# Nanobody substitutions against a DUF1508 domain-containing protein

The target was a DUF1508 domain-containing protein from Streptomycetaceae.

Target sequence: MTSKRKHWRDDLGSPATIALFRTPDRWRYALYFSEPRGAADGYLARPGAEGEPGEAQTAAHAKAEEIAGQSLTISWQASEEPGWWTGAITTGTSEPTPIPAAG

Starting nanobody, numbered sequentially along the chain: QVQLVESGGGLVQPGGSLRLSCAASGSTSGIYLMGWYRQAPGEQRESVASMFNTGITLYADSVKGRFTISRDNAKNTVALQMNSLKPEDTAVYYCHAEKATYDGILYYWGQGTQVTVSS

The two are predicted to dock like this:
Amino acid sequence: MTSKRKHWRDDLGSPATIALFRTPDRWRYALYFSEPRGAADGYLARPGAEGEPGEAQTAAHAKAEEIAGQSLTISWQASEEPGWWTGAITTGTSEPTPIPAAG
Amino acid sequence: QVQLVESGGGLVQPGGSLRLSCAASGSTSGIYLMGWYRQAPGEQRESVASMFNTGITLYADSVKGRFTISRDNAKNTVALQMNSLKPEDTAVYYCHAEKATYDGILYYWGQGTQVTVSS
Repeated sequence: MTSKRKHWRDDLGSPATIALFRTPDRWRYALYFSEPRGAADGYLARPGAEGEPGEAQTAAHAKAEEIAGQSLTISWQASEEPGWWTGAITTGTSEPTPIPAAG
Repeated sequence: QVQLVESGGGLVQPGGSLRLSCAASGSTSGIYLMGWYRQAPGEQRESVASMFNTGITLYADSVKGRFTISRDNAKNTVALQMNSLKPEDTAVYYCHAEKATYDGILYYWGQGTQVTVSS
């Protein structure tokens, strides 16, 4: 009897980090989840490789929200390697409460 | 090509500690993530801890607070300090790296090191 093994992508957790980098033809992303851990990766349809990093970041943000099925906040940080970025992801972990900052 | 060399596995009593180490060699430019997976008999391989080249870390729930990943980006090494070990931590532990290239993402695995937690 062969039991079906569980794929780590089948139990995607909370979005945690996204990698974004330029290739000769297109920009590529890898979206990482935690608890449980998983990943989804692929090429962005736009911009092309010559596109500005900000355009790619905007497209990667939209793709991450599409995959995760929720709104995300992403703080981008450039790596020392040219053409490479990492985004730290936060989600609304509770219903937004319009509570102004104290003070 | 990237080669991953692991060390530090072994047999330890419950509550004990082990430190795993992994060094990447070869064409290591573009490695943006290093970390550890584990696989127990009859189970799927699962992520344990990962660290991005920016320092962002991910941990499995089952190891949070007990395991600590650290990385030396200049040497492309990653270590896993495993404290308060439990029998359910018994598994083969694999070093893992992801390298960004113009053709996509390449995934690398070490040969694995056995960790056994038993009385």

Every structure and outcome below was computed, and none was measured in an experiment.

## Tyr32Phe

In the starting design, which was the first reference, the binder's CDR1 Tyr32 lay against target Ala19, Tyr32 and Trp84 and hydrogen-bonded to that tyrosine. Changing it to phenylalanine was predicted to be harmless, and the reference stayed. Phe32 lost the hydrogen bond and the Trp84 contact but kept the others, suggesting that the hydroxyl mattered little in this pose.

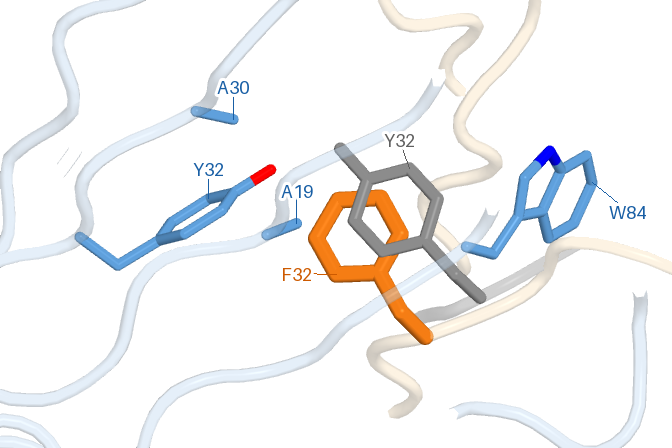
Tyr32Phe, with the old side chain gray, the new one orange, and target Ala19, Ala30, Tyr32 and Trp84 blue. Only one of the repeated predictions is pictured each time, with dashes for its possible hydrogen bonds; the description keeps to bonds found in a majority of the models.

## Phe52Asn

Phe52, in the binder's CDR2, rested on target Thr17 and Tyr32. Asparagine there was expected to hurt. The model could not place the mutant reliably, so its contacts were unknown. A small polar amide probably could not cover the surface that the ring had buried.

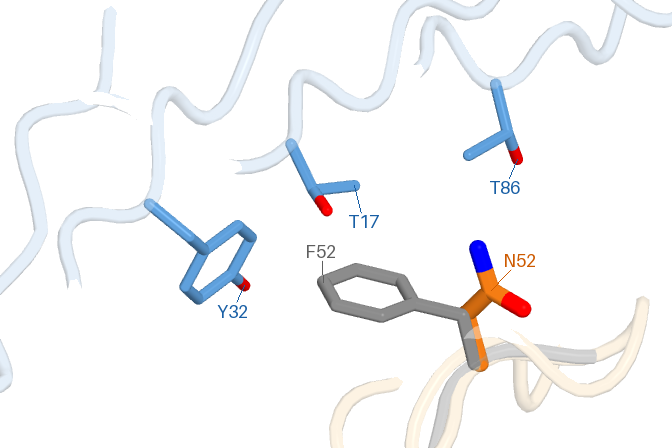
Phe52Asn overlaid on the reference pose, with target Thr17, Tyr32 and Thr86.

## Tyr107Phe

The binder's CDR3 Tyr107 only grazed target Asp41. With phenylalanine in its place, predicted binding was weaker and the pose uncertain. The missing hydroxyl may have supported the loop or favored the nearby carboxylate, but so faint a contact did not explain the result.

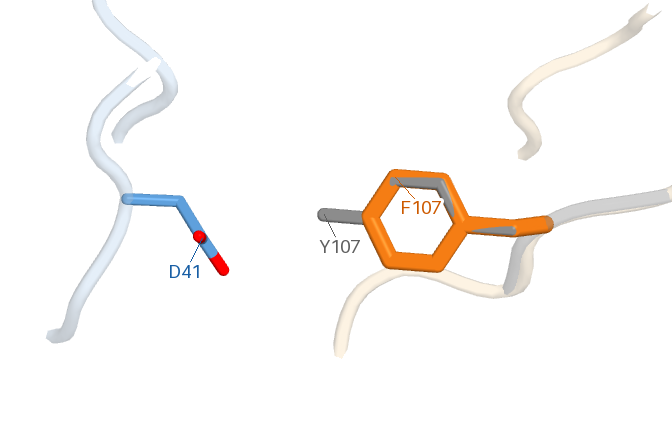
Tyr107Phe overlaid on the reference pose, beside target Asp41.

## Thr54Asp

Thr54, in CDR2, sat against Thr86 on a target strand. The aspartate mutant was less likely to bind, by the model, and had no dependable pose. Aspartate holds its charge close to the backbone, where it may have been costly to bury against the strand.

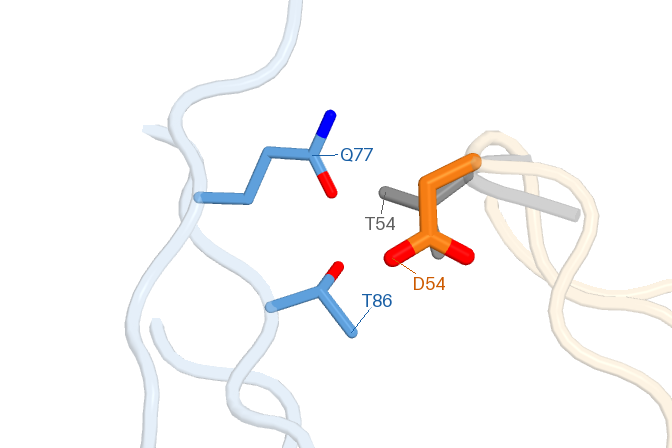
Thr54Asp overlaid on the reference pose, with target Gln77 and Thr86.

## Ile105Pro

CDR3 Ile105 brushed target Phe21, Arg28 and Ala30. Proline was predicted to be harmful here, and no trustworthy complex emerged. Because proline restricts the backbone and lacks an amide hydrogen, it may have distorted the loop as well as removing isoleucine's light contacts.

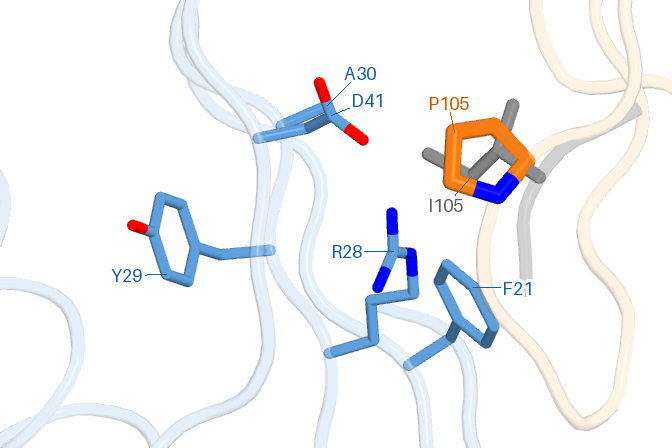
Ile105Pro overlaid on the reference pose, near target Phe21, Arg28, Ala30 and Asp41.

## Asn53Asp and Gly104Arg

The binder's CDR2 Asn53 hydrogen-bonded to target Ser79, while its CDR3 Gly104 lay at the fringe of target Arg28 and Tyr43. Together, the substitutions were expected to hurt, and they left the pose unresolved. Asp53 could no longer donate a side-chain hydrogen bond, and Arg104 might have been repelled by Arg28, but neither could be blamed alone.

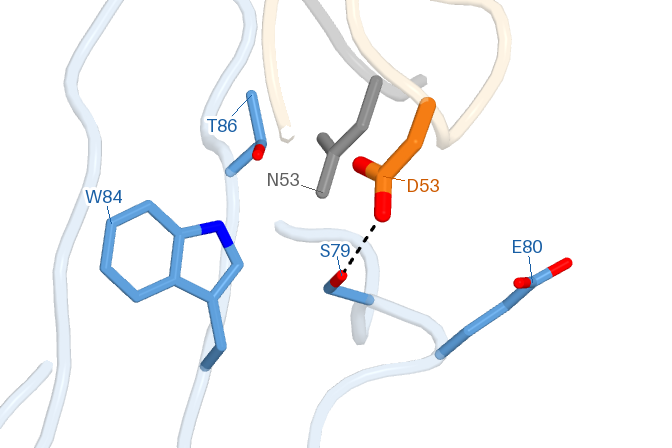
Asn53Asp, with target Ser79, Glu80, Trp84 and Thr86.

## Asn53Ser and Ile105Met

This mutant also replaced Asn53, the partner of target Ser79, along with Ile105, which lightly met target Phe21, Arg28 and Ala30. Predicted binding was weaker, with no reliable placement. Serine may have been too short for the hydrogen bond, or methionine too flexible to stand in for isoleucine; the pair did not separate these possibilities.

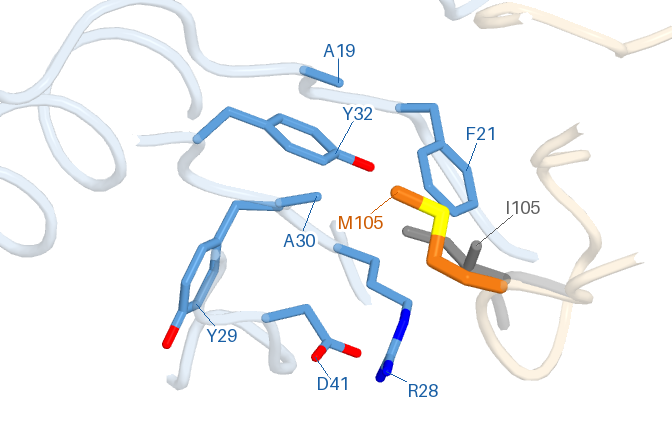
Ile105Met overlaid on the reference pose, near target Phe21, Arg28, Ala30 and Asp41.

## Thr54Ala

Here the binder's Thr54, which leaned on target Thr86, became alanine. The change was predicted to be harmful, and the model settled on no convincing pose. Since both alanine and aspartate fared poorly, charge alone was an unlikely explanation; the position may have needed enough side chain to lie along the strand.

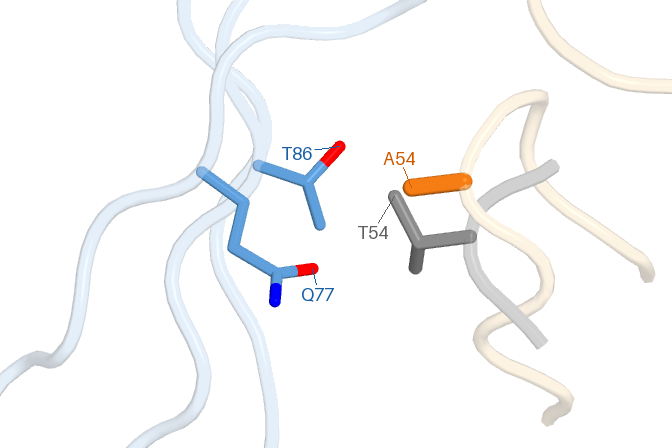
Thr54Ala, with target Gln77 and Thr86.

## Ser29Arg and Gly104Glu

CDR1 Ser29 had no consistent partner on the target, and Gly104 skimmed target Arg28 and Tyr43. The double substitution left predicted binding about the same, so the reference was retained. Arg29 found no lasting contact, while Glu104 met target Lys4. The binder's Thr54 also reached target Gln77 and Ala78, and its Ile56 reached Gln77. Both charges probably stayed exposed enough to be tolerated, and the added contacts brought no evident benefit.

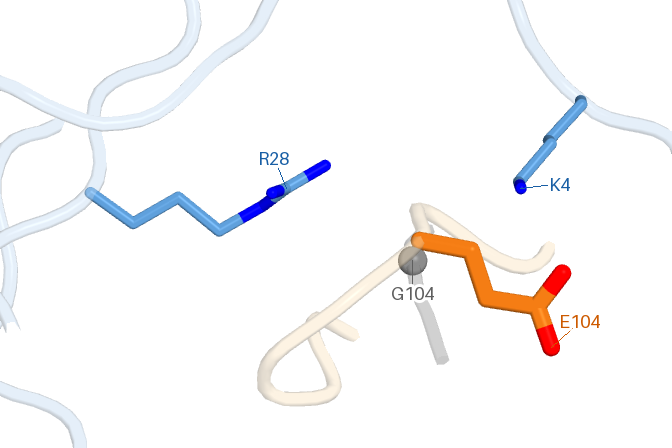
Gly104Glu, with the earlier binder overlaid on the new pose, near target Lys4 and Arg28.

## Ser29Asn and Gly30Glu

Neither Ser29 nor Gly30 of CDR1 held a steady contact with the target. The model judged this mutant less likely to bind and could not position it with confidence. The contacts offered no explanation, though losing glycine's flexibility or adding an acid near target Glu81 could have contributed.

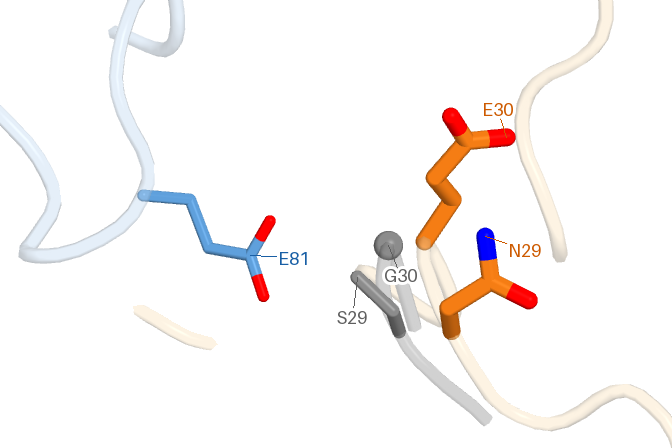
Ser29Asn and Gly30Glu, with target Glu81.

## Phe52Trp

The binder's Phe52, lying over target Thr17 and Tyr32, was enlarged to tryptophan. This was predicted to be harmless, and the reference did not change. Trp52 kept both partners and added target Thr86. Binder Thr54 and Ile56 gained target Gln77, and binder Leu58 gained target Ala16, but the two chains' Tyr32 residues no longer packed together. Taken with Phe52Asn, this suggested that an aromatic ring was useful and extra bulk merely tolerated.

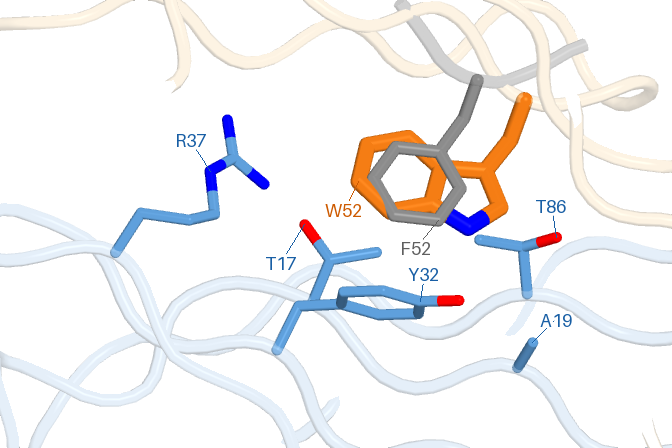
Phe52Trp, with target Thr17, Ala19, Tyr32, Arg37 and Thr86.

## Ala100Pro

CDR3 Ala100 nestled against target Phe21 and Trp84. With proline there, predicted binding was much stronger, and this mutant became the reference. Pro100 kept both aromatic partners and added target Ala30, and the pose shifted.

The binder's Tyr32 gave up its hydrogen bond to target Tyr32 and its contact with Trp84, instead bonding to Thr17 and touching Thr86. Binder Ser29 gained a hydrogen bond to target Glu81, while binder Glu98 stopped packing against target Tyr32. Proline's nonpolar ring probably filled the hydrophobic patch better and may have stiffened CDR3 in a useful shape.

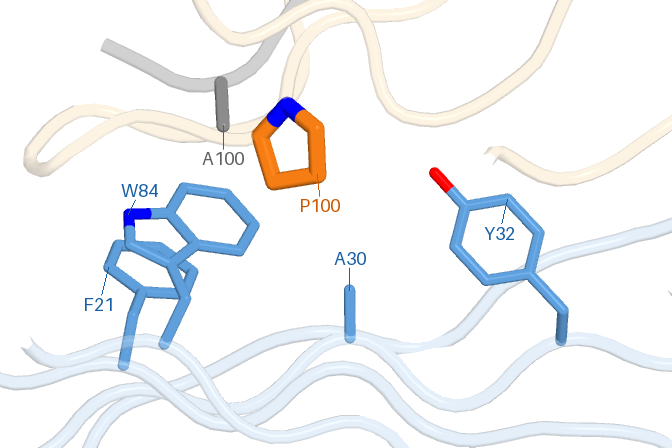
Ala100Pro, with the earlier binder overlaid on the new pose, near target Phe21, Ala30, Tyr32 and Trp84.

## Thr54Glu

In the Pro100 reference, the binder's Thr54 still touched target Thr86. Glutamate was expected to help, and it was carried forward. Glu54 kept that contact and extended to target Gln77, while binder Asn53 came against Thr86. Unlike alanine or aspartate, glutamate may have been long enough to lie across the strand and carry its charge beyond it, although those shorter residues had been tried before the pose shifted.

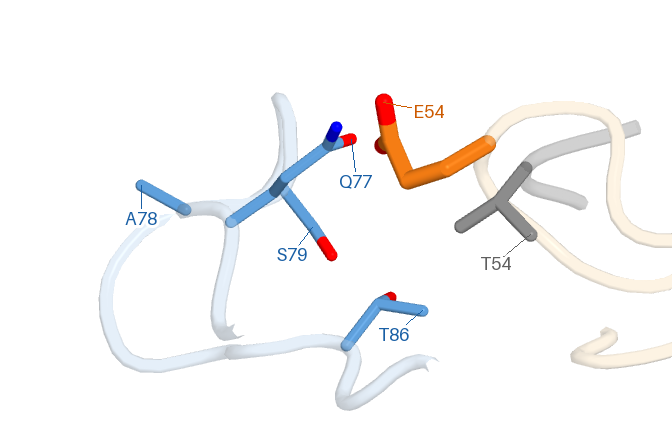
Thr54Glu, with target Gln77, Ala78, Ser79 and Thr86.

## Leu33Ile

CDR1 Leu33 pressed against the target's Tyr32. Its isomer isoleucine was predicted to be harmful, so leucine stayed. Ile33 touched the same tyrosine, leaving the loss unexplained by contacts. Branching closer to the backbone may have made for a poorer fit.

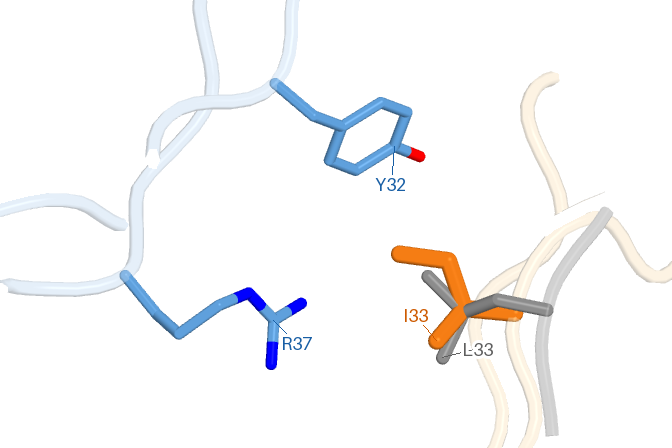
Leu33Ile, with target Tyr32 and Arg37.

## Tyr32Arg

The binder's Tyr32 now lay among target Thr17, Ala19, Tyr32 and Thr86, hydrogen-bonding to Thr17 and the Ile18 backbone. The arginine mutant was far less likely to bind, by the model. Arg32 bonded to target Ser79 and Thr86 and leaned on Trp84. Binder Glu54 also bonded to Ser79 and Thr86, but binder Asn53 lost Thr86 and binder Glu98 lost its bond to target Tyr32. The new polar contacts apparently could not replace a well-seated ring, which the earlier phenylalanine had preserved.

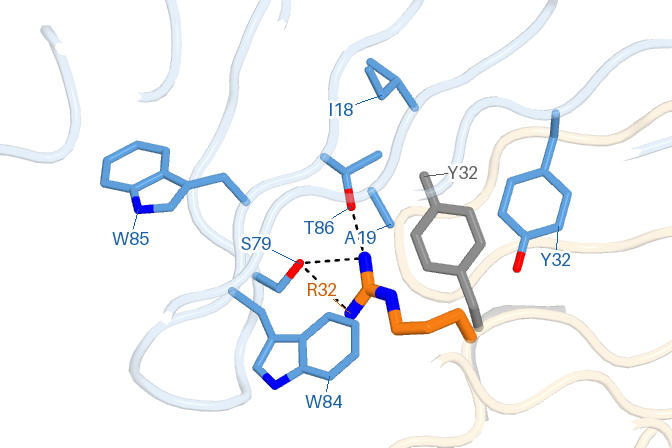
Tyr32Arg, with target Ile18, Ala19, Tyr32, Ser79, Trp84 and Thr86.

## Leu58Met and Ile105Leu

In the reference, CDR2 Leu58 contacted target Ala16 and Ser34, and CDR3 Ile105 contacted target Asp41. The pair of substitutions was expected to hurt and was not kept. Met58 added target Phe33 and Leu105 retained Asp41, but the binder's Glu98 lost its hydrogen bond to target Tyr32. That loss may have outweighed the extra packing, though it could not be traced to either substitution.

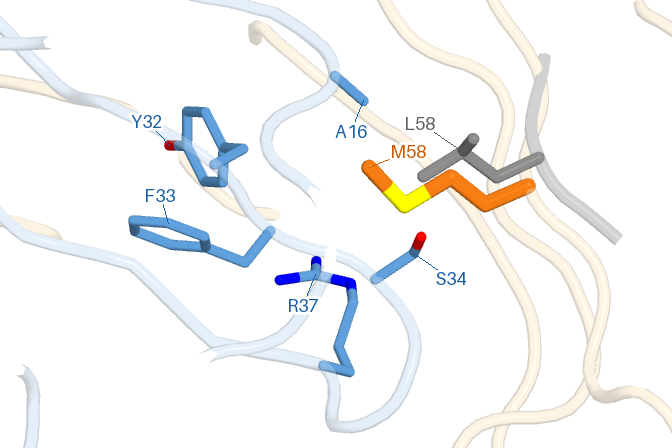
Leu58Met, with target Ala16, Tyr32, Phe33, Ser34 and Arg37.

## Leu58Val and Glu98Asp

Leu58 lay against target Ala16 and Ser34, while CDR3 Glu98 hydrogen-bonded to target Tyr32 and formed a salt bridge with target Arg37. Shortening both was predicted to be helpful, giving a new reference. Val58 touched only Ser34. Asp98 lost the salt bridge but kept the hydrogen bond and also packed against the tyrosine. Smaller side chains may have let the surfaces sit more snugly, but the credit belonged to the pair.

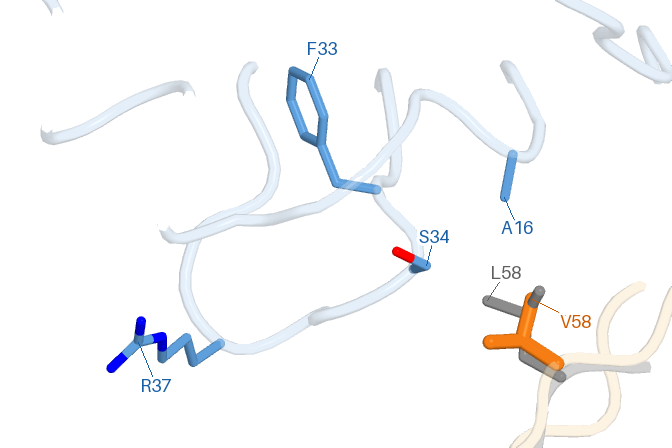
Leu58Val, with target Ala16, Phe33, Ser34 and Arg37.

## Glu54Asp

The binder's Glu54 rested on target Gln77 and Thr86 and by now hydrogen-bonded to Gln77. With aspartate, predicted binding was much weaker, so glutamate stayed. Asp54 kept Thr86 but lost Gln77, bonding to target Thr17 instead.

Binder Tyr37, Asn53 and Ile56 lost their contacts with target Pro36, Thr86 and Thr17, respectively. Binder Leu33 and Asp98 engaged target Arg37, the latter through a salt bridge, while binder Asp61 came close to the like-charged target Glu35. Since the charge at position 54 was unchanged, reach was the likely difference, consistent with Thr54Asp.

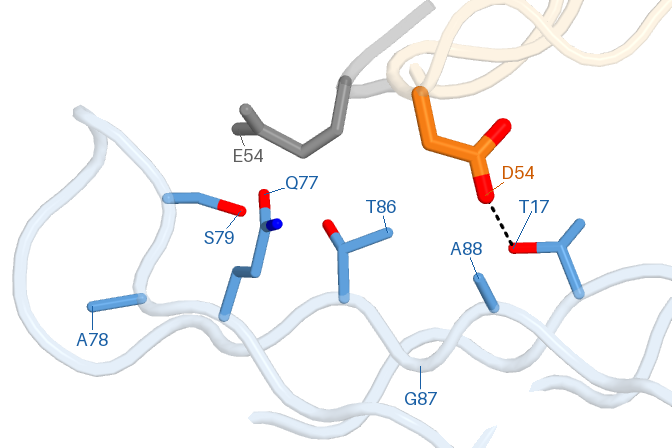
Glu54Asp, with target Thr17, Gln77, Ser79 and Thr86.

## What this target wants from a binder

The best design carried Thr54Glu, Leu58Val, Glu98Asp and Ala100Pro. It had a confidently modelled interface and much stronger predicted binding than the starting nanobody.

Final sequence: QVQLVESGGGLVQPGGSLRLSCAASGSTSGIYLMGWYRQAPGEQRESVASMFNEGITVYADSVKGRFTISRDNAKNTVALQMNSLKPEDTAVYYCHADKPTYDGILYYWGQGTQVTVSS

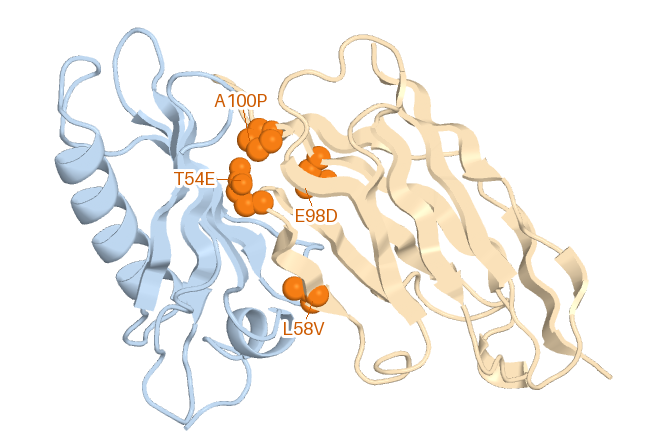
The final complex, with the target pale blue, the binder pale orange and the substituted side chains as orange spheres.

The predictions favored ring-shaped side chains on the target's strands. Proline at binder position 100, against target Phe21, Ala30 and Trp84, gave the largest single step. Aromatics suited binder positions 32 and 52, over target Thr17 and Tyr32, and leucine was preferred to isoleucine at 33. Further along CDR3, the final binder's Tyr102, never varied, covered target Phe21, Thr23 and Pro24.

Polar groups appeared to need the appropriate length. The model favored glutamate at binder position 54, reaching across target Thr86 to Gln77, and the combination of Val58 with Asp98, which kept a hydrogen bond to target Tyr32. A salt bridge to target Arg37 was dispensable.

The predictions argued against arginine at binder position 32, asparagine at 52, aspartate or alanine at 54, proline at 105 and phenylalanine at 107. They also counselled caution with the binder's Asn53 and Ile105, since every mutant that altered either fared worse, though mostly alongside another substitution. Extra contacts alone were a poor guide: the model seemed to prefer side chains that fitted their own site while keeping the central rings seated.